Side-chain swaps in a minibinder against Holliday junction resolvase

The target is Holliday junction resolvase, with this sequence: MTKTPSYVLGRAREHSLRYKLIREGWFCIRCQGSAGGMPSANIKPVDLIAVRKGAVSFIQVSKRLNDISDEERKELRRLGRKYGARPVIAYKIGNDWMMKSIR

The starting binder is: QKSIEHLIKYAIDKAVEINGKNPKEKLELLEEMLEERKGDPEYNENIKGIIKYIEEKIKKVKKEIEEEQ

In silico complex, binder last:
Amino acid sequence: MTKTPSYVLGRAREHSLRYKLIREGWFCIRCQGSAGGMPSANIKPVDLIAVRKGAVSFIQVSKRLNDISDEERKELRRLGRKYGARPVIAYKIGNDWMMKSIR
Amino acid sequence: QKSIEHLIKYAIDKAVEINGKNPKEKLELLEEMLEERKGDPEYNENIKGIIKYIEEKIKKVKKEIEEEQ
């Protein structure tokens, strides 16, 4: 039985959160879009762009909060300021998603 | 691939389309989005471009409301 590669697990976490947000009334896309006419861009470290009401959020998805480096946090904040989006880290505690706004 | 600005505009457009049930609700969402960005202390060319896009969509939705009356 082969182990699931970490990039597959990371992508699955992104999809899991995206579907949860959509069910909760957000619009949400992955920046590393799939095939076909869906727009995409490689915007490290932004994994998801989500919209609710007046706010756009740049979301970086992680297994654990402390897996996100200081450099990544700084870049997420910079991009948020540059484009008027809220920088957010999404991570799991057990089976629950946590959303932390960073500045 | 498309720019991050294009992705934001796409996301705004789709959020309004999906969550605005009628032209009046679409307008409310767009005006909320405009207010959020006009209050941003980091006003810059990228935010200005997004504001212009939202203002263009507001004009279109207002025209739709007028045509339905």

Every structure here, and every gain, loss or tie in affinity, is a computed estimate rather than a measurement.

Problem. The starting binder is the first parent sequence. In its first helix, Leu7 rests against the target's Cys31, Pro39, Ser40, Ala41 and Ile49, while nearby Lys2 grazes Pro39, Ser40 and Ala41. What follows from Lys2→Arg with Leu7→Trp?

Solution. Predicted affinity falls sharply, and the parent sequence stays. Arg2 only brushes Ser40, Trp7 keeps just Ser40 and Ala41, and the binder's Tyr10 loses Pro39. Tryptophan may be too bulky for leucine's site, though the swaps are not tested separately.

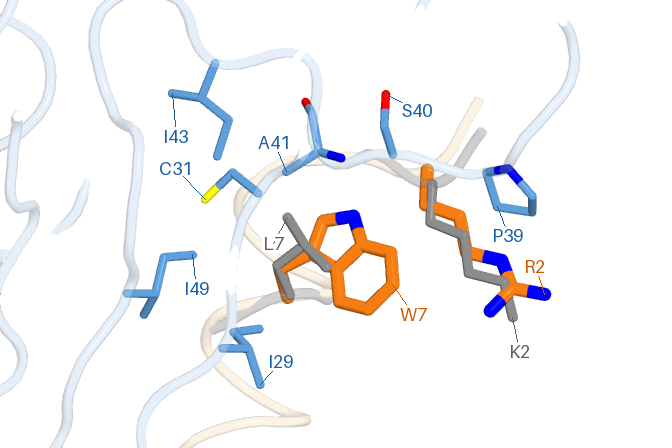
Leu7→Trp and Lys2→Arg near target Cys31, Pro39, Ser40, Ala41 and Ile49, with old side chains gray, new ones orange and target residues blue. Dashes in these pictures mark polar contacts in a single prediction; the discussion ignores those that don't recur across predictions.

Problem. Binder Lys2 makes only glancing contact with the target's Pro39–Ala41 loop. How does Lys2→Asp fare alone?

Solution. Predicted affinity rises, making this variant the parent sequence. Asp2 packs against target Tyr83 and hydrogen bonds to it. A short carboxylate is a good partner for a tyrosine hydroxyl, which probably explains the gain.

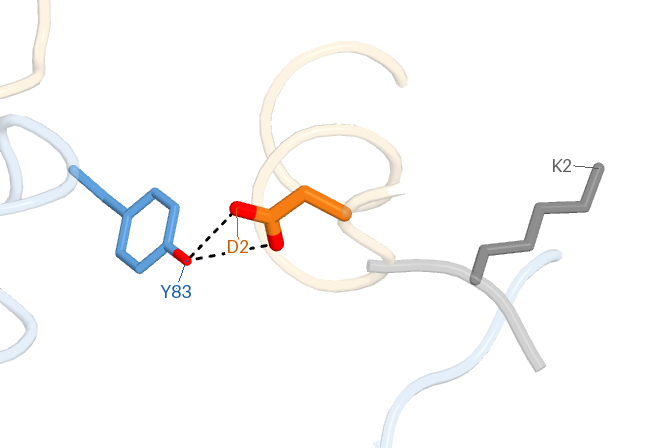
Lys2→Asp beside target Tyr83, with the old binder overlaid on the new pose.

Problem. Binder Leu7 now touches target Ile29, Pro39, Ser40 and Ile49, while Tyr43 and Glu45 have no lasting target contact. What do Leu7→Phe, Tyr43→Leu and Glu45→Trp do together?

Solution. There is a large fall in predicted affinity, and the variant is discarded. It cannot be placed reliably on the target, so its contacts are unknown. Crowding at position 7 is plausible, but the other swaps could also contribute.

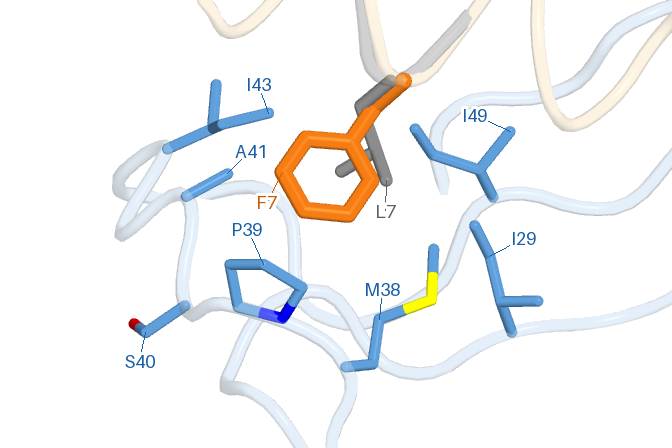
Leu7→Phe among target Ile29, Pro39, Ser40 and Ile49.

Problem. Binder Leu7 has those same partners, Leu29 lies against target Lys53, and Tyr43 has no steady partner. What comes of Leu7→Tyr, Leu29→Arg and Tyr43→Lys?

Solution. Predicted affinity falls, so none is kept. Tyr7 touches target Ile29, Cys31, Met38, Ala41 and Ile49 and hydrogen bonds to the Arg30 backbone. Lys43 stays unengaged, and Arg29 merely skims Lys53, which the binder's Glu32 now touches. Like charges at Arg29 and Lys53 may offset the new contacts, although every variant with an aromatic at position 7 also loses ground.

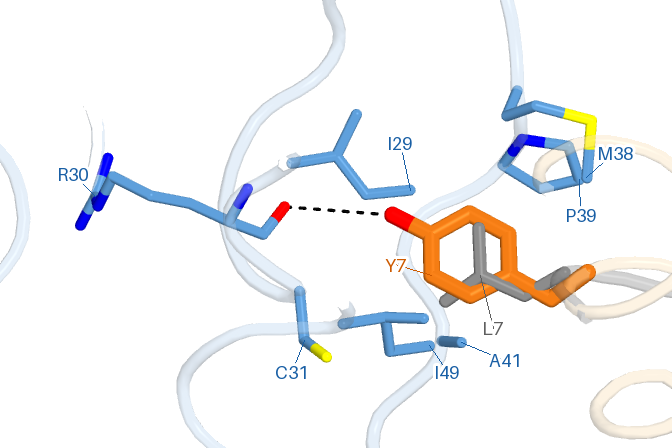
Leu7→Tyr near target Ile29, Arg30, Cys31, Met38, Ala41 and Ile49.

Problem. In the binder's second helix, Glu36 touches target Gly54 and Ala55 and forms a salt bridge with Arg86. What is the effect of Glu36→Gln?

Solution. Predicted affinity falls, and Glu36 is retained. Gln36 touches only Gly54. Glutamine has nearly the same shape but no charge, so the missing salt bridge is the likely cause.

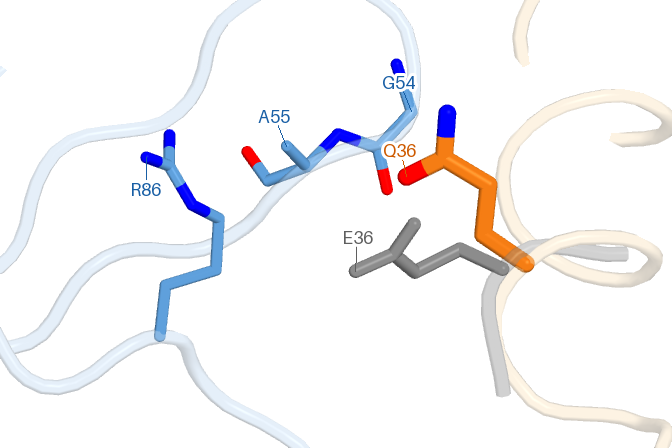
Glu36→Gln with target Gly54, Ala55 and Arg86.

Problem. Binder Met33 sits against target Gly54. In the third helix, Asn46 touches Lys82 and Ile50 grazes Tyr83. How does a variant with Met33→Ile, Asn46→Asp and Ile50→Val compare?

Solution. Predicted affinity falls steeply, leaving the parent sequence in place. Ile33 still meets Gly54, Asp46 touches Tyr83 and forms a salt bridge with Lys82, and Val50 loses contact. The binder's Leu29 leaves Lys53, and its Arg37 gains Val56 but loses a hydrogen bond to the Gly54 backbone. A shift of the second helix may outweigh the new salt bridge, but no single swap can be blamed.

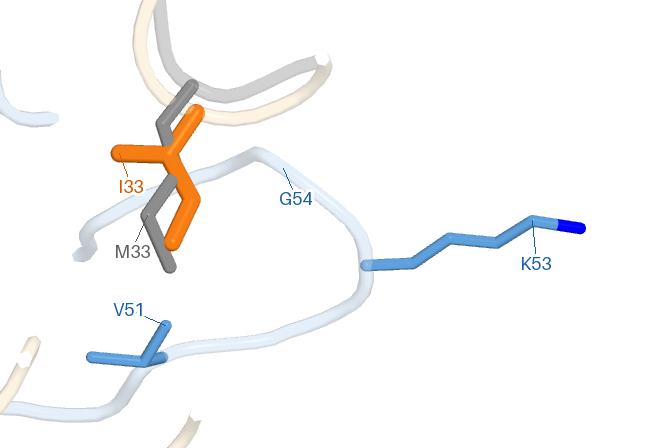
Met33→Ile near target Val51, Lys53 and Gly54.

Problem. Binder Ile8 packs against target Phe58 and Tyr83. What happens with Ile8→Asn?

Solution. This single swap brings a large fall in predicted affinity and is dropped. No trustworthy pose emerges, so the explanation rests on the old contacts: a polar amide is probably a poor substitute for a hydrophobic side chain lying against aromatic rings.

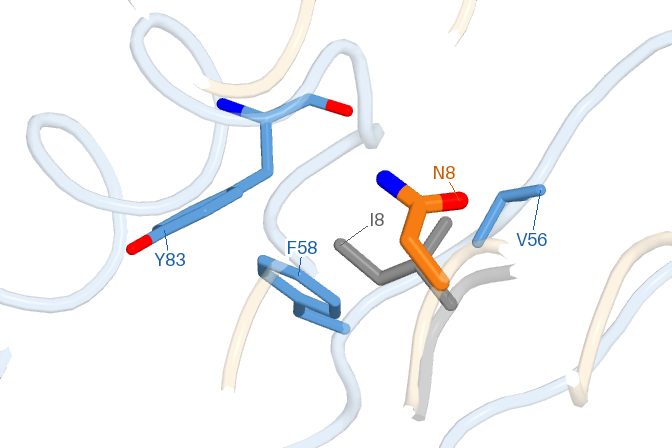
Ile8→Asn near target Val56, Phe58 and Tyr83, with the variant overlaid on the earlier design's pose.

Problem. Binder Glu32 skims target Lys53 and Gly54, and Met33 rests on Gly54. What results from Glu32→Met with Met33→Leu?

Solution. Predicted affinity rises, and both swaps enter the parent sequence. Met32 packs against Lys53, and Leu33 against Lys53 and Gly54. The binder's Ile12 gains Val56, while its Leu29 eases off Lys53 and its Glu36 leaves Ala55. Lysine's long hydrocarbon stem can suit nonpolar partners, which may explain the pair's benefit.

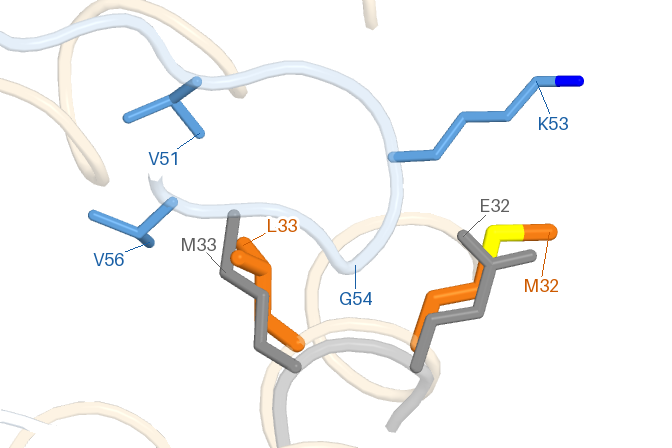
Met33→Leu and Glu32→Met near target Val51, Lys53, Gly54 and Val56.

Problem. Binder Gln1 has no stable target contact, while Ile47 lies against target Tyr83 and Gly84. Where do Gln1→Phe and Ile47→Lys lead?

Solution. Predicted affinity falls, and neither is adopted. Phe1 finds no partner, and Lys47 keeps only Gly84. The binder's Asn44 gains packing against Lys82, and its Leu7 trades Ile29 for Ala41. Losing nonpolar contact with Tyr83 and adding positive charge near target Arg81 and Lys82 may both hurt.

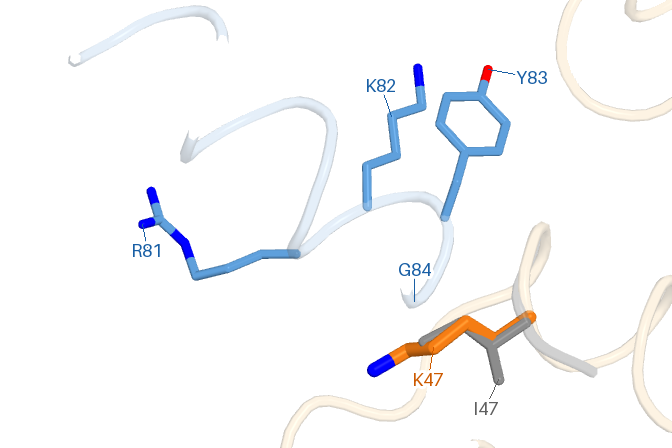
Ile47→Lys beside target Arg81, Lys82, Tyr83 and Gly84.

Problem. Binder Lys14 touches target Phe27, and Ile47 again starts against Tyr83 and Gly84. What about Lys14→Ala with Ile47→Leu?

Solution. The parent sequence stands, because predicted affinity falls. Ala14 still reaches Phe27 and the binder's Asn44 packs against Lys82, but Leu47 only grazes Lys82, Tyr83 and Gly84. Isoleucine's shape may matter as well as its hydrophobicity, though the smaller side chain at position 14 could share the blame.

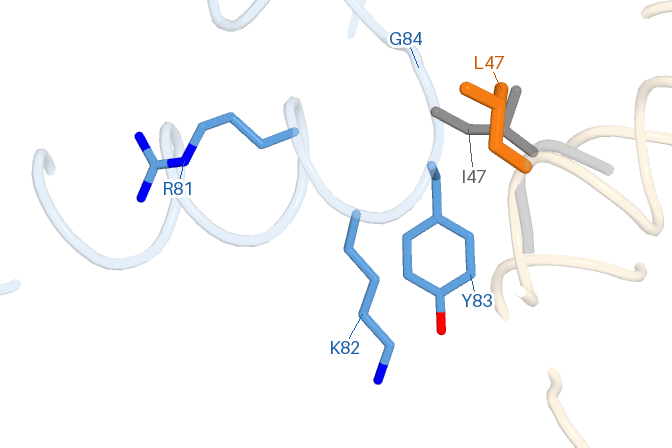
Ile47→Leu beside target Arg81, Lys82, Tyr83 and Gly84.

Problem. Binder Leu29 now makes only light contact with target Lys53. How does Leu29→Tyr fare?

Solution. Predicted affinity falls a long way, and the swap is rejected. Tyr29 reaches target Val51, but the binder's Ile12 loses Val56 and its Leu33 loses Lys53. The ring may displace its neighbours, costing more than its own contact is worth.

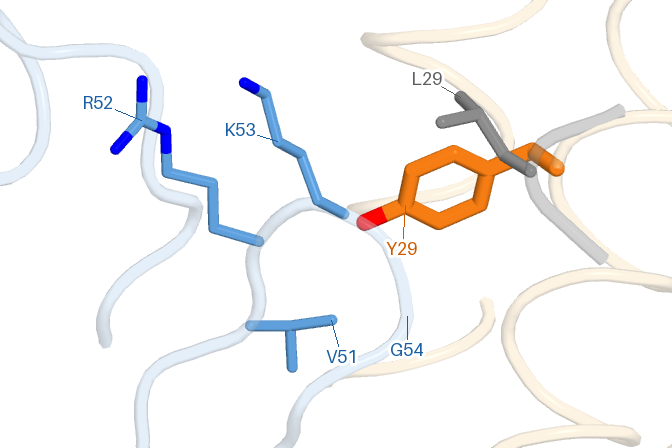
Leu29→Tyr near target Val51, Arg52, Lys53 and Gly54.

Problem. Binder Arg37 hydrogen bonds to the target backbone at Gly54 and Gly84. What does Arg37→Trp do?

Solution. The fall in predicted affinity is large, so Arg37 stays. Trp37 packs against Val56 and Gly84 and hydrogen bonds to the Tyr83 backbone. Elsewhere, binder Glu36 and Glu42 gain salt bridges with target Arg103 and Arg81, binder Leu33 trades Lys53 for Ala55, and binder Ile12 loses Val56. The gains apparently cannot replace arginine's ability to tie separate stretches of backbone together.

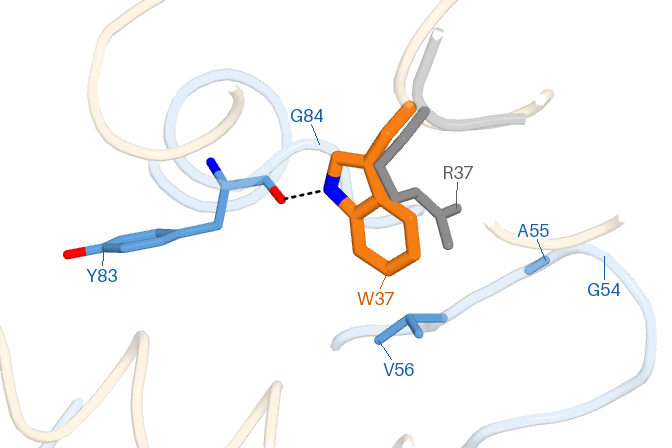
Arg37→Trp among target Gly54, Val56, Tyr83 and Gly84.

Problem. Binder Ile12 rests on target Val56. What is the result of Ile12→Tyr?

Solution. Predicted affinity falls, and isoleucine is kept. Tyr12 touches both Val51 and Val56, and binder Leu29 gains packing against Lys53 as binder Leu33 loses it. The contacts give no clear explanation, though the ring may nudge the second helix.

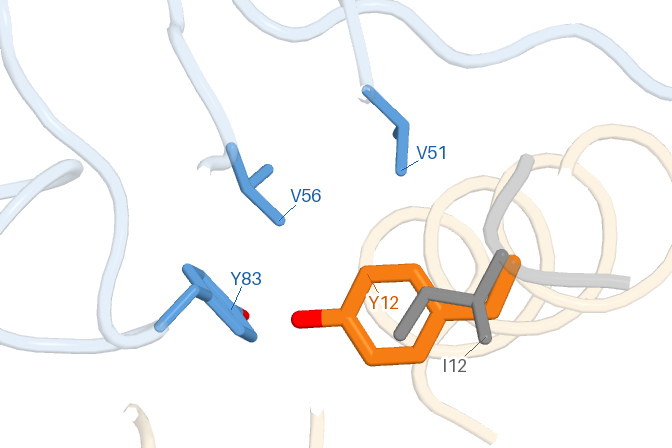
Ile12→Tyr near target Val51, Val56 and Tyr83.

Problem. Binder Ile4 packs against target Ile43 and Tyr83, Leu29 brushes Lys53, and Glu42 touches Arg81. What follows from Ile4→Val, Leu29→Ile and Glu42→Asp?

Solution. Predicted affinity rises, and all three join the parent sequence. Each keeps its predecessor's partners, while the binder's Glu36 gains a salt bridge with Arg103 and its Ile12 loses Val56. A subtle adjustment of fit is possible, but the contacts do not show which swap helps.

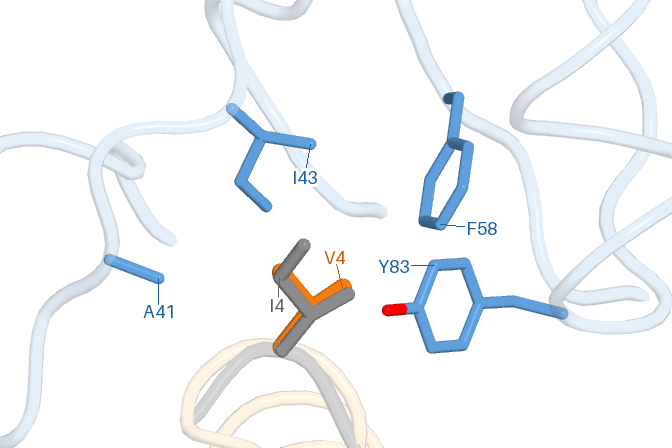
Ile4→Val among target Ala41, Ile43, Phe58 and Tyr83.

Problem. Binder Ser3 grazes target Ser40 and Ala41, and Ile29 grazes Lys53. How do Ser3→Gly and the reversal Ile29→Leu compare?

Solution. Predicted affinity holds about level, and the parent sequence is unchanged. Gly3 skims Ala41, Leu29 skims Lys53, and the binder's Ala15 gains contact with Phe27. Unless the effects cancel, leucine and isoleucine seem interchangeable at position 29.

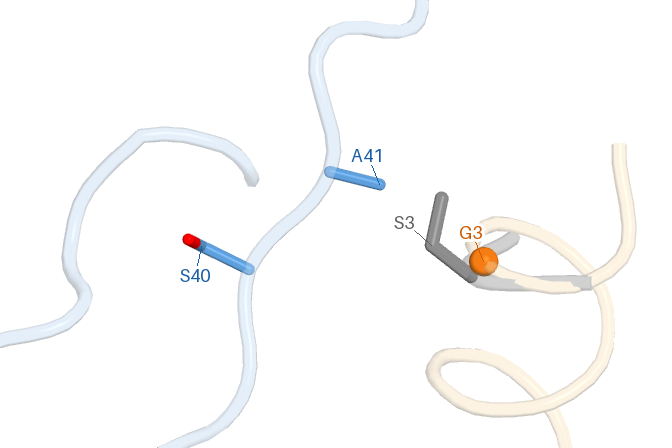
Ser3→Gly beside target Ser40 and Ala41.

Problem. Binder Ser3 still lies lightly against target Ser40 and Ala41. What does Ser3→Tyr bring?

Solution. Predicted affinity barely moves, so serine remains. Tyr3 packs against Ala41, while the binder's Leu7 loses a contact with Cys31. Since both glycine and tyrosine are tolerated, position 3 probably lies at a forgiving edge of the interface.

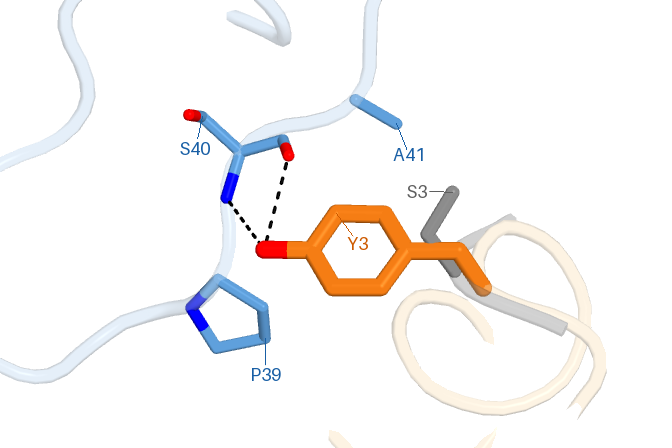
Ser3→Tyr near target Pro39, Ser40 and Ala41.

Problem. Binder Asn19, at the far end of the first helix, hydrogen bonds to the backbone of target Gly25. What happens with Asn19→Leu?

Solution. Predicted affinity rises, and the variant becomes the parent sequence. Leu19 gives up the hydrogen bond and packs against Phe27. Binder Ser3, Glu5 and His6 gain packing against Ala41, Tyr83 and Pro39 respectively, while binder Leu7 loses Cys31, Pro39 and Ser40. Covering an aromatic ring is probably worth more here than a hydrogen bond that water can also supply.

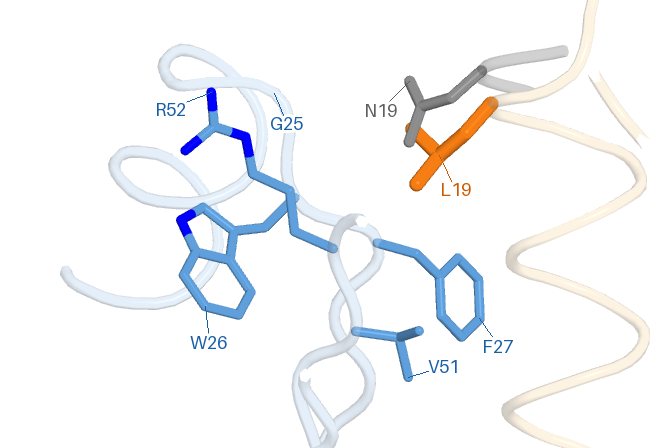
Asn19→Leu near target Gly25, Trp26, Phe27 and Val51.

The best design overall carries Lys2→Asp, Ile4→Val, Asn19→Leu, Leu29→Ile, Glu32→Met, Met33→Leu and Glu42→Asp. Its predicted affinity is far above the starting binder's, and its interface is modelled with confidence. Its sequence is: QDSVEHLIKYAIDKAVEILGKNPKEKLEILEMLLEERKGDPDYNENIKGIIKYIEEKIKKVKKEIEEEQ

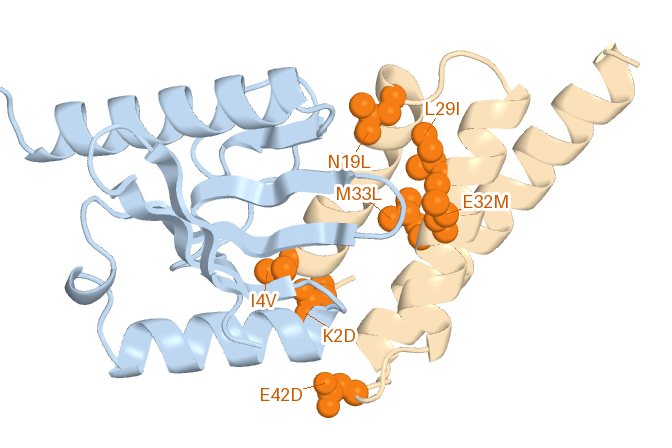
The final complex, with the target pale blue, the binder pale orange and side chains that differ from the start shown as orange spheres.

Against this target, the predictions favor a first helix with aliphatic side chains in the main packing positions: binder Val4 against target Ile43 and Tyr83, Leu7 against Ile49 and the Met38–Ala41 loop, and Ile8 against Phe58 and Tyr83. Binder Leu19 joins Lys14, Ala15 and Ile18 in covering target Phe27. From the other helices, binder Met32 and Leu33 offer nonpolar surface to target Lys53 and Gly54, and binder Ile47 fits against Tyr83 and Gly84.

The favored polar contacts are specific: binder Asp2 hydrogen bonding to target Tyr83, an acid at binder position 36 pairing with target Arg86, and binder Arg37 holding the backbone at target Gly54 and Gly84. Binder position 3 is permissive.

The predictions argue against a polar residue at binder position 8, a neutral one at 36, and large rings at 12, 29 or 37, even when those rings add contacts. Aromatics at position 7 and replacements for Ile47 also look unfavorable, though they appear only alongside other swaps.